Target, a mobilization protein from Bacteroidales (possibly one domain of it): MQQRISALESQNEELVRQIETMEWTHREERTKFNEYMDKIQRYFPYVDKLLPLIDFCRNTLKFSERVVQELCKLKKVRLKGDFYSPEFNRKFRDESAAFSFEEDKNRKGHYHICMNDIPLVQWFRQKANEWRNCLGITPTKQDKRLKI
Starting binder, a 76-residue minibinder: NKEFSIFERIIQFVRLLADLLLALLEEKIEKGDDKDAKKYLEEVIKIREKFKKNPDKPYEFMEELIDIAEKIFDSQ

Folding the sequences together gives this model.
């Protein structure tokens, strides 16, 4: 009984030491990342605003590295394909979509994804509304978009 | 979940920084703005290719890319 208690206490002490080492490693890594981010923002002050858009392009829209690189030039990129909307959980097709990152006119330093010169969220909403009209379903005033 | 470990965020930041430097350097070459732009472009491409092969050490590649950025902006 007592011998087993001592063994468990030794195991606990080792686990605590391992957790403390992992926490130190994570803290050091986060500090390094923040230092690098601070350095690069002096040269590219908009970089922290583009990261979420780039993540969305890579992870949600599934854009290739080449397309993402071109978008980082803040120029239009033309693509043909099916584009996934998280809001409607479906893909909408466009044969020649012009994508770009644009600065919000009302909020300096804030960027959003545009498709065919309108915000991407708005483009998806227009396509969803057209789809309802093709089915003969009339939109109602109670069709809420604030559920996000 | 897309908010992974800090390690994965660093990897994505290395990719972004390389893409930004390439875009800047390609523009400088088109405009003829910097005599050393082609040299730096080749360096960034090499770093990106090395990083793709060995992504488990992102800090070294981050430091190399930041050094190139400093050279580009300090030469203005």
């Amino acid at each position: 009984m007592q011998q087993r208690i001592s063994a468990l206490e030794s195991q606990n002490e080792e686990l605590v030491r391992q957790i403390e080492t992992m926490e130190w490693t994570h803290r050091e890594e986060r500090t390094k990342f923040n230092e690098y981010m601070d350095k690069i923002q002096r040269y590219f002050p908009y970089v922290d605003k583009l990261l979420p858009l780039i993540d969305f392009c890579r992870n949600t829209l599934k854009f290739s590295e080449r397309v993402v690189q071109e978008l980082c030039k803040l120029k239009k990129v033309r693509l043909k394909g099916d584009f996934y909307s998280p809001e409607f959980n479906r893909k909408f097709r466009d044969e020649s979509a012009a994508f770009s990152f644009e600065e919000d006119k009302n909020r300096k330093g804030h960027y959003h994804i545009c498709m065919n010169d309108i915000p991407l969220v708005q483009w998806f909403r227009q396509k969803a509304n057209e789809w309802r009209n093709c089915l003969g379903i009339t939109p109602t005033k109670q069709d809420k978009r604030l559920k996000i | 979940n897309k908010e992974f470990s800090i390690f994965e965020r660093i990897i994505q930041f290395v990719r972004l920084l390389a893409d930004l430097l390439l875009a800047l350097l390609e523009e400088k070459i088109e405009k003829g703005d910097d005599k050393d732009a082609k040299k730096y472009l080749e360096e960034v491409i090499k770093i990106r290719e090395k990083f793709k092969k060995n992504p488990d050490k992102p800090y070294e590649f981050m430091e190399e890319l930041i050094d190139i950025a400093e050279k580009i902006f300090d030469s203005q």

Every structure and every outcome below is a computer prediction; nothing here has been measured. Whether any of these designs really binds is unknown.

The target's site is mostly helical. Its greasy part runs through F33, Y36, M37, I40, Y43 and F44 to V47, L50, L51 and I54, with V68 and C72 alongside. Charged residues surround it: E29, R30, K32, K39, R58, E65, K73 and K75. The starting binder meets it with helix 1 and helix 3. On helix 1, F13 lies against F33, Y36, M37 and I40, L16 against V47, L51 and I54, and D19 pairs with R58. On helix 3, Y59, M62, E63 and I66 gather around Y36, while F73 touches Y43 and F44. Each mutant below is compared with the incumbent, the best design so far.

What does F7E/A69M do to the strength of the complex?
Result: It is predicted to strengthen it, and both swaps are carried forward. Position 7, on helix 1, has no steady target contact before or after. On helix 3, A69 touches only Y43, whereas M69 reaches K39, I40, Y43 and F44. The longer, greasy side chain probably helps by covering more of this surface, though the two swaps were not tested apart.

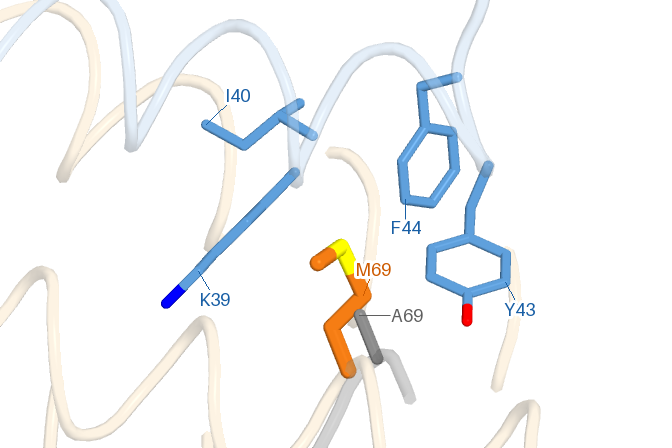
Close-up of A69M, with the old side chain in gray, the new one in orange and the target's K39, I40, Y43 and F44 in blue. Only one of the repeated predictions is pictured each time, with dashes for its possible hydrogen bonds; the text follows the consensus of the predictions, so the two can differ.

If you tried F13W/E63L in the binder, what outcome for binding would you anticipate?
Result: A large decline is predicted, so the incumbent stays. F13, mid-helix 1, sits against F33, M37 and L51. E63, on helix 3, pairs with K32 and hydrogen-bonds to Y36. The mutant has no reliable predicted pose, so its new contacts can't be read. Leucine cannot keep E63's charge pairing, which may contribute, but the swaps' shares are unknown.

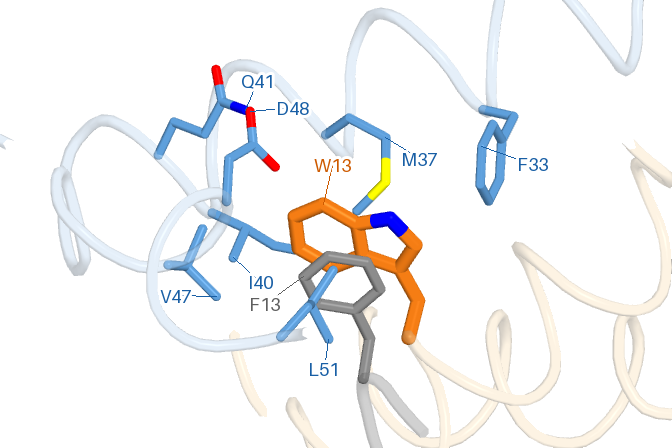
Close-up of F13W near the target's F33, M37, I40, Q41, V47, D48 and L51.

True or false: compared with the incumbent, L16M/D74K changes binding to the target very little.
Result: False; binding is predicted to deteriorate, and neither swap is kept. L16, on helix 1, rests on V47 and L51; D74, near the end of helix 3, hydrogen-bonds to Y43. Again the mutant's pose is too uncertain to show what replaces these contacts. The contacts lost don't tell us which swap matters more.

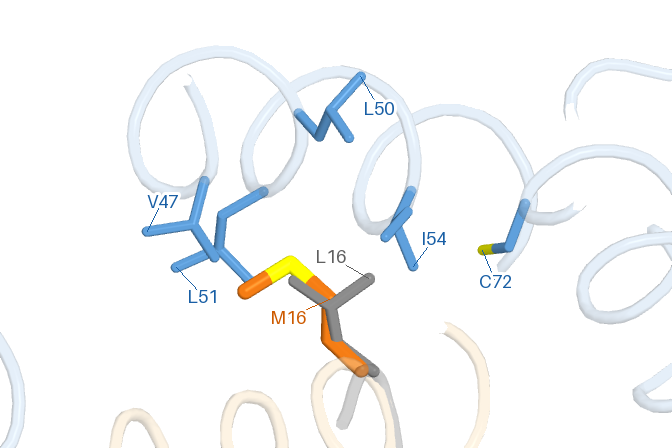
Close-up of L16M near the target's V47, L50, L51, I54 and C72.

What does F4H/A23I do to the strength of the complex?
Result: It is predicted to weaken it, and the incumbent stands. F4, near the start of helix 1, only grazes N59, and H4 loses even that. A23, farther along the helix, rests on K73; the bulkier I23 merely grazes it. D19 also loses Q69 and C72. Perhaps the larger side chain fits poorly beside K73, but F4H may share the blame.

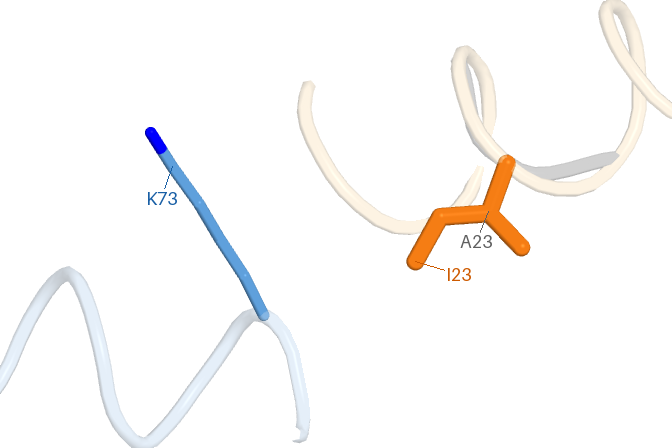
Close-up of A23I near the target's K73, with the old binder laid onto the new pose.

If you tried L21F/A23G in the binder, what outcome for binding would you anticipate?
Result: A decline is predicted; the incumbent is unchanged. Both residues are on helix 1. F21 keeps L21's contact with F44, while G23 has only a faint touch on K73. Elsewhere, L20 loses F44 and I10 loses Y36, although F13 gains I40. Those losses may outweigh the gains, but the pair doesn't reveal which swap causes them.

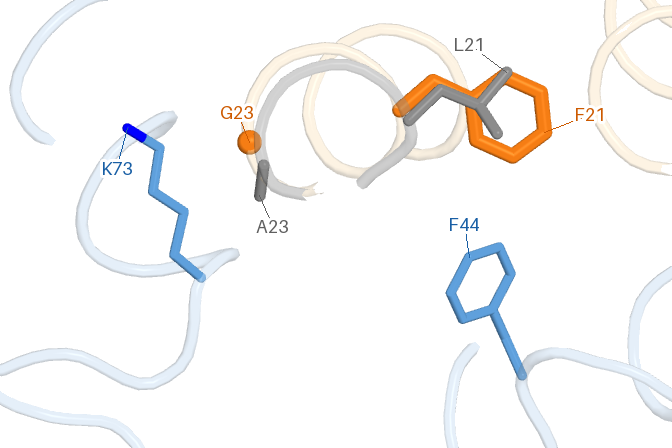
Close-up of L21F and A23G near the target's F44 and K73.

True or false: compared with the incumbent, Y59M/M62V changes binding to the target very little.
Result: False; binding is predicted to deteriorate, and the mutant is dropped. On helix 3, M59 keeps K32 and Y36 and adds F33. V62 keeps Y36 but loses I40, which M62 had reached. Valine's shorter side chain plausibly explains that lost contact; how much it accounts for the decline is unresolved.

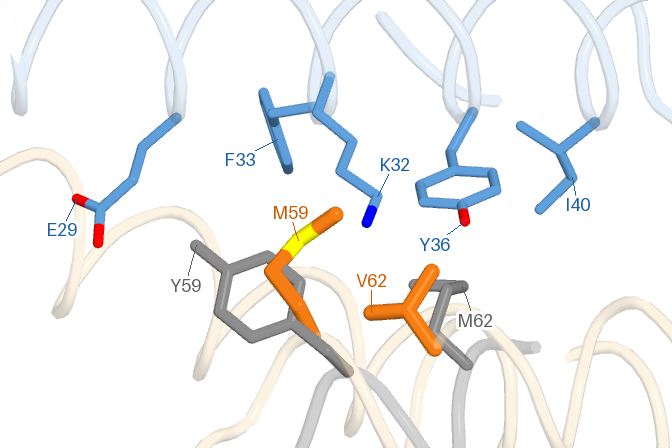
Close-up of Y59M and M62V near the target's E29, K32, F33, Y36 and I40.

What does D19I do to the strength of the complex?
Result: It is predicted to strengthen it greatly, and I19 joins the incumbent. D19, on helix 1, forms a salt bridge with R58 and touches Q69 and C72. I19 gives up the salt bridge, keeps Q69 and C72, and adds V68. A greasy side chain likely suits V68 and C72 better than a charged one, enough to repay the lost pairing. As a lone swap, D19I accounts for the whole gain.

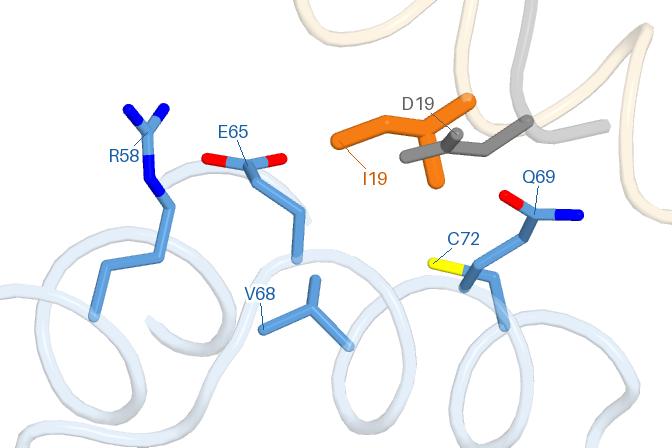
Close-up of D19I near the target's R58, E65, V68, Q69 and C72.

If you tried E26K/E30D in the binder, what outcome for binding would you anticipate?
Result: A large decline is predicted, and the incumbent remains. Toward the end of helix 1, E26 forms salt bridges with R66 and K73 and a hydrogen bond to Q69, despite the target's like-charged E70 nearby. K26 has no steady contact. Its positive charge would be expected to repel R66 and K73. E30 only grazes K73, and D30 loses that too, so its part is probably smaller but untested.

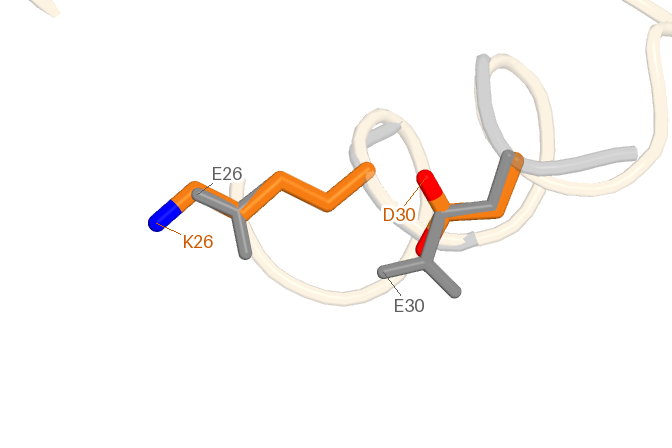
Close-up of E26K and E30D, with the old binder laid onto the new pose and no target residue close enough to be drawn.

True or false: compared with the incumbent, E26T changes binding to the target very little.
Result: False; binding is predicted to deteriorate, and E26 stays. This mutant tests the position alone. T26 keeps only a hydrogen bond to K73; the salt bridges with R66 and K73 and the hydrogen bond to Q69 are gone. Threonine has no charge to offer these basic residues, which is a likely reason for the loss.

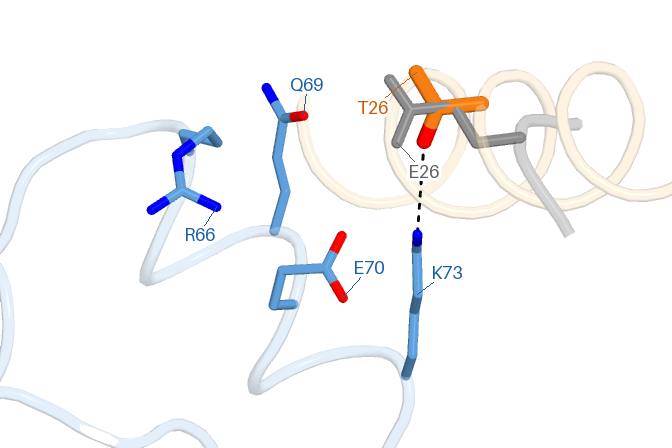
Close-up of E26T near the target's R66, Q69, E70 and K73.

What does L17W/R48L do to the strength of the complex?
Result: It is predicted to weaken it greatly, and neither swap is adopted. L17, on helix 1, nestles against I40 and F44; R48, on helix 2, barely reaches Q69. The mutant yields no dependable pose. Tryptophan may simply be too large for leucine's place, but that is a guess, and R48L was changed at the same time.

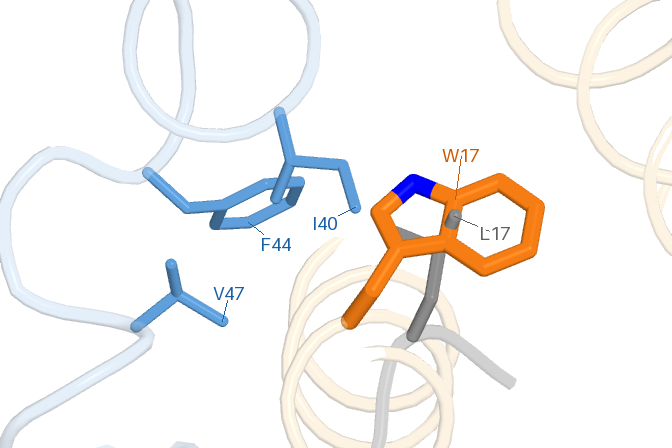
Close-up of L17W near the target's I40, F44 and V47, with the mutant laid onto the earlier design's pose.

If you tried L20F in the binder, what outcome for binding would you anticipate?
Result: A large decline is predicted, so L20 is retained. On helix 1, L20 touches F44 and C72. F20 keeps both and adds Y46, V47, L50 and I54, while F13 loses V47 and E27 loses K73. The swap acts alone, yet its own contacts increase, so the contacts don't explain the size of the drop.

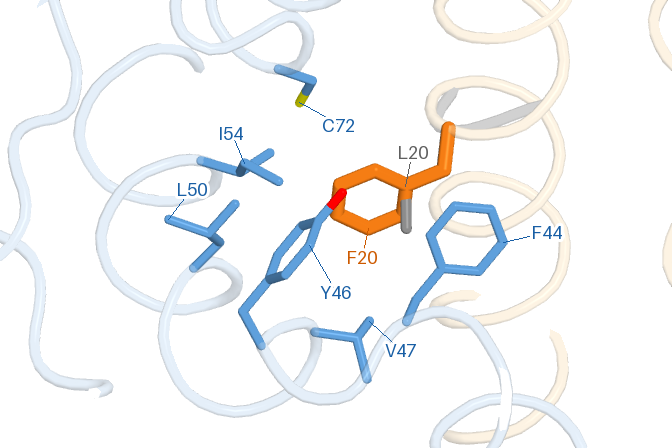
Close-up of L20F near the target's F44, Y46, V47, L50, I54 and C72.

True or false: compared with the incumbent, I66L/E70K changes binding to the target very little.
Result: False; binding is predicted to deteriorate badly, and the incumbent holds. Both positions are on helix 3. L66 keeps Y36 and K39 but loses I40. The binder's E70 grazes K39, R42 and Y43; K70 only Y43. A lysine facing K39 and R42 puts like charges together, a plausible handicap, though I66L could matter as much.

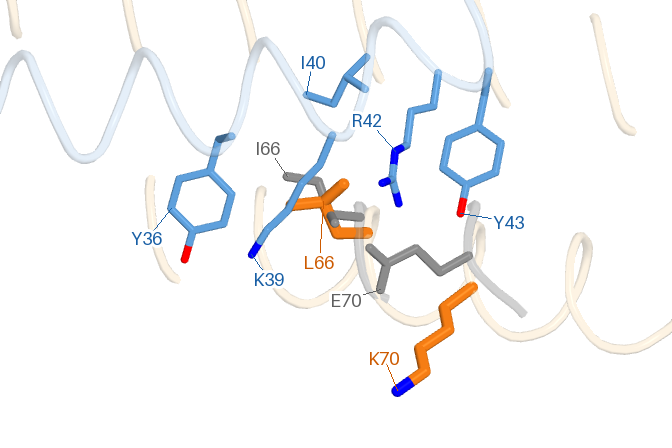
Close-up of I66L and E70K near the target's Y36, K39, I40, R42 and Y43.

What does R15D/E70K do to the strength of the complex?
Result: It is predicted to weaken it, and both swaps are discarded. R15, on helix 1, sits near the like-charged R58. D15 instead forms a salt bridge with R58, but now lies near the acidic E65. On helix 3, K70 again loses the grazing contacts with K39 and R42. The new salt bridge evidently isn't enough to offset the other changes.

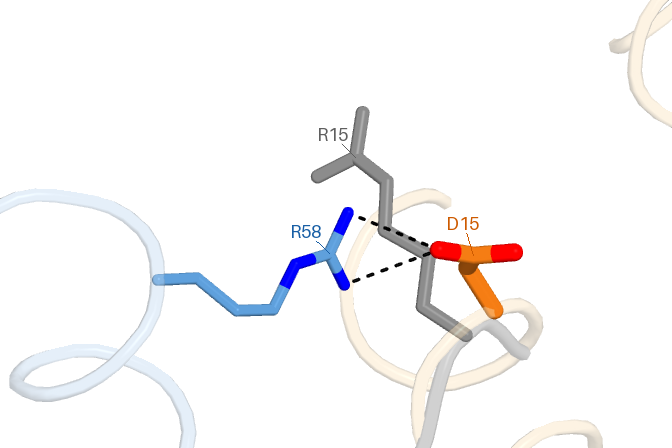
Close-up of R15D near the target's R58.

If you tried R15E/M62Q in the binder, what outcome for binding would you anticipate?
Result: A large decline is predicted; the incumbent stays put. E15 also gains a salt bridge with R58. On helix 3, Q62 keeps Y36 but loses I40. A polar side chain probably suits that greasy neighbor less than methionine does, though the pairing of swaps leaves the cause open.

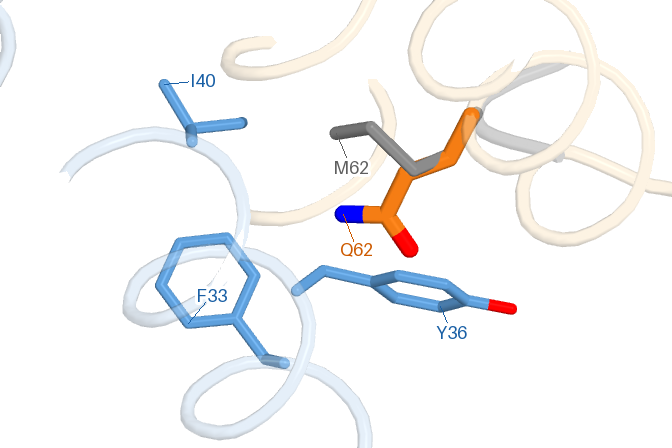
Close-up of M62Q near the target's F33, Y36 and I40.

True or false: compared with the incumbent, I10Q/E30D changes binding to the target very little.
Result: False; binding is predicted to deteriorate sharply, and I10 and E30 remain. On helix 1, I10 covers F33 and Y36, while Q10 touches only F33. D30 loses E30's faint contact with K73. Glutamine's polarity is a likely poor match for these aromatic residues, but E30D also belongs to this mutant.

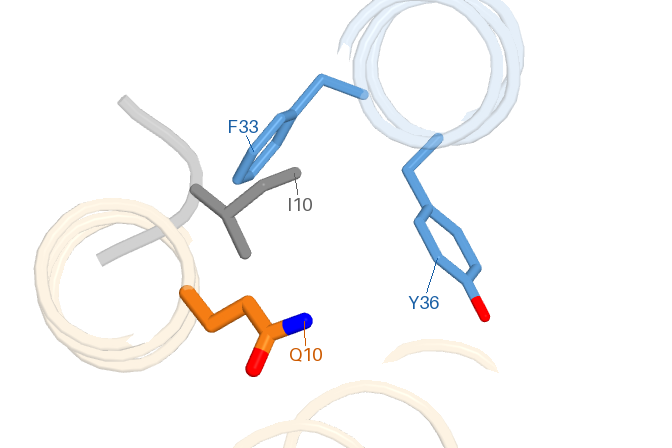
Close-up of I10Q near the target's F33 and Y36.

What does E7R/A23G do to the strength of the complex?
Result: It is predicted to strengthen it, and both swaps enter the incumbent. On helix 1, E7 has no steady contact, while R7 rests on H26. G23 only grazes Q69, C72 and K73, where A23 had rested on K73. The whole pose shifts: R15 gains a salt bridge with E65, and L16 gains D55 and R58, while I6 loses E29 and R30. The opposite charges of R15 and E65 may help, but neither swap can claim the gain.

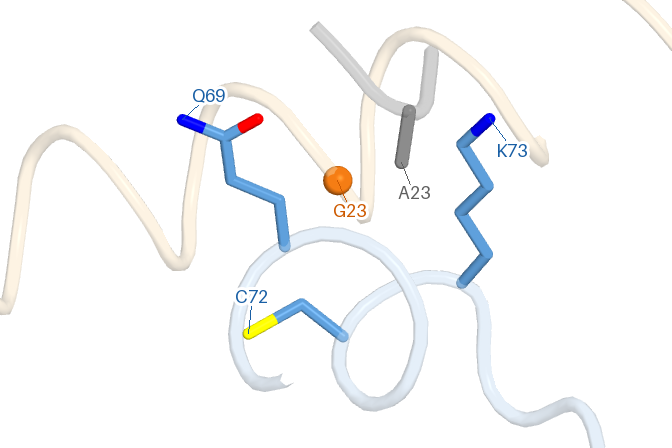
Close-up of A23G near the target's Q69, C72 and K73.

If you tried I6P/L20F in the binder, what outcome for binding would you anticipate?
Result: Essentially no change is predicted, and the incumbent is kept. Near the start of helix 1, P6 only grazes H26, where I6 had rested. F20 keeps V47 and L50 and adds L74 and Y111, but loses L51, I54 and C72. The pose moves again, costing R15 its salt bridge with E65 while I10 gains R30. Gains and losses may roughly cancel.

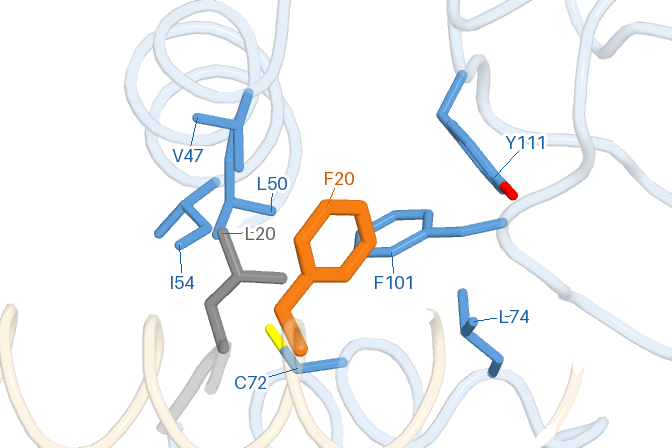
Close-up of L20F near the target's V47, L50, I54, C72, L74, F101 and Y111.

The best design is therefore the incumbent carrying F7R/D19I/A23G/A69M relative to the start, and its predicted binding is far stronger: NKEFSIRERIIQFVRLLAILLLGLLEEKIEKGDDKDAKKYLEEVIKIREKFKKNPDKPYEFMEELIDIMEKIFDSQ

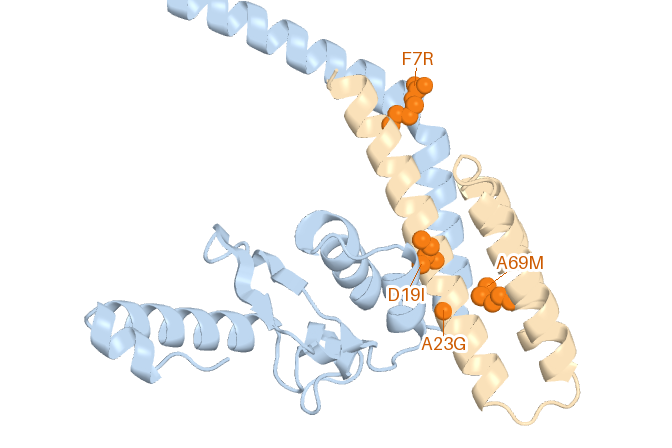
The whole final complex, with the target in pale blue, the binder in pale orange and the side chains that differ from the start as orange spheres.

What does this target want from a binder? The predictions favor a greasy face on helix 1: I10, F13, L16, L17 and L20 over the stretch from F33 to I54, with I19 beside Q69. D19I is the clearest lesson, because it was tested alone: there, a greasy side chain beats a salt bridge. Leucine is the safer choice at 20, since phenylalanine is much worse alone and no better alongside I6P.

Helix 3 adds Y59, M62, E63, I66 and M69 around Y36, K39, I40 and Y43. At 62, both shorter valine and polar glutamine lose I40 in weaker mutants, though never as lone swaps.

Near K73, the predictions favor keeping acid at 26: uncharged threonine is worse alone, and lysine does badly in a pair. Lysine at 70, near K39 and R42, also appears only in weaker pairs. At 15, acids pair with R58 yet never come out ahead, while arginine can pair with E65 in the final pose. Position 23 depends on context: glycine appears in both a weaker and a stronger mutant, so it is no general rule.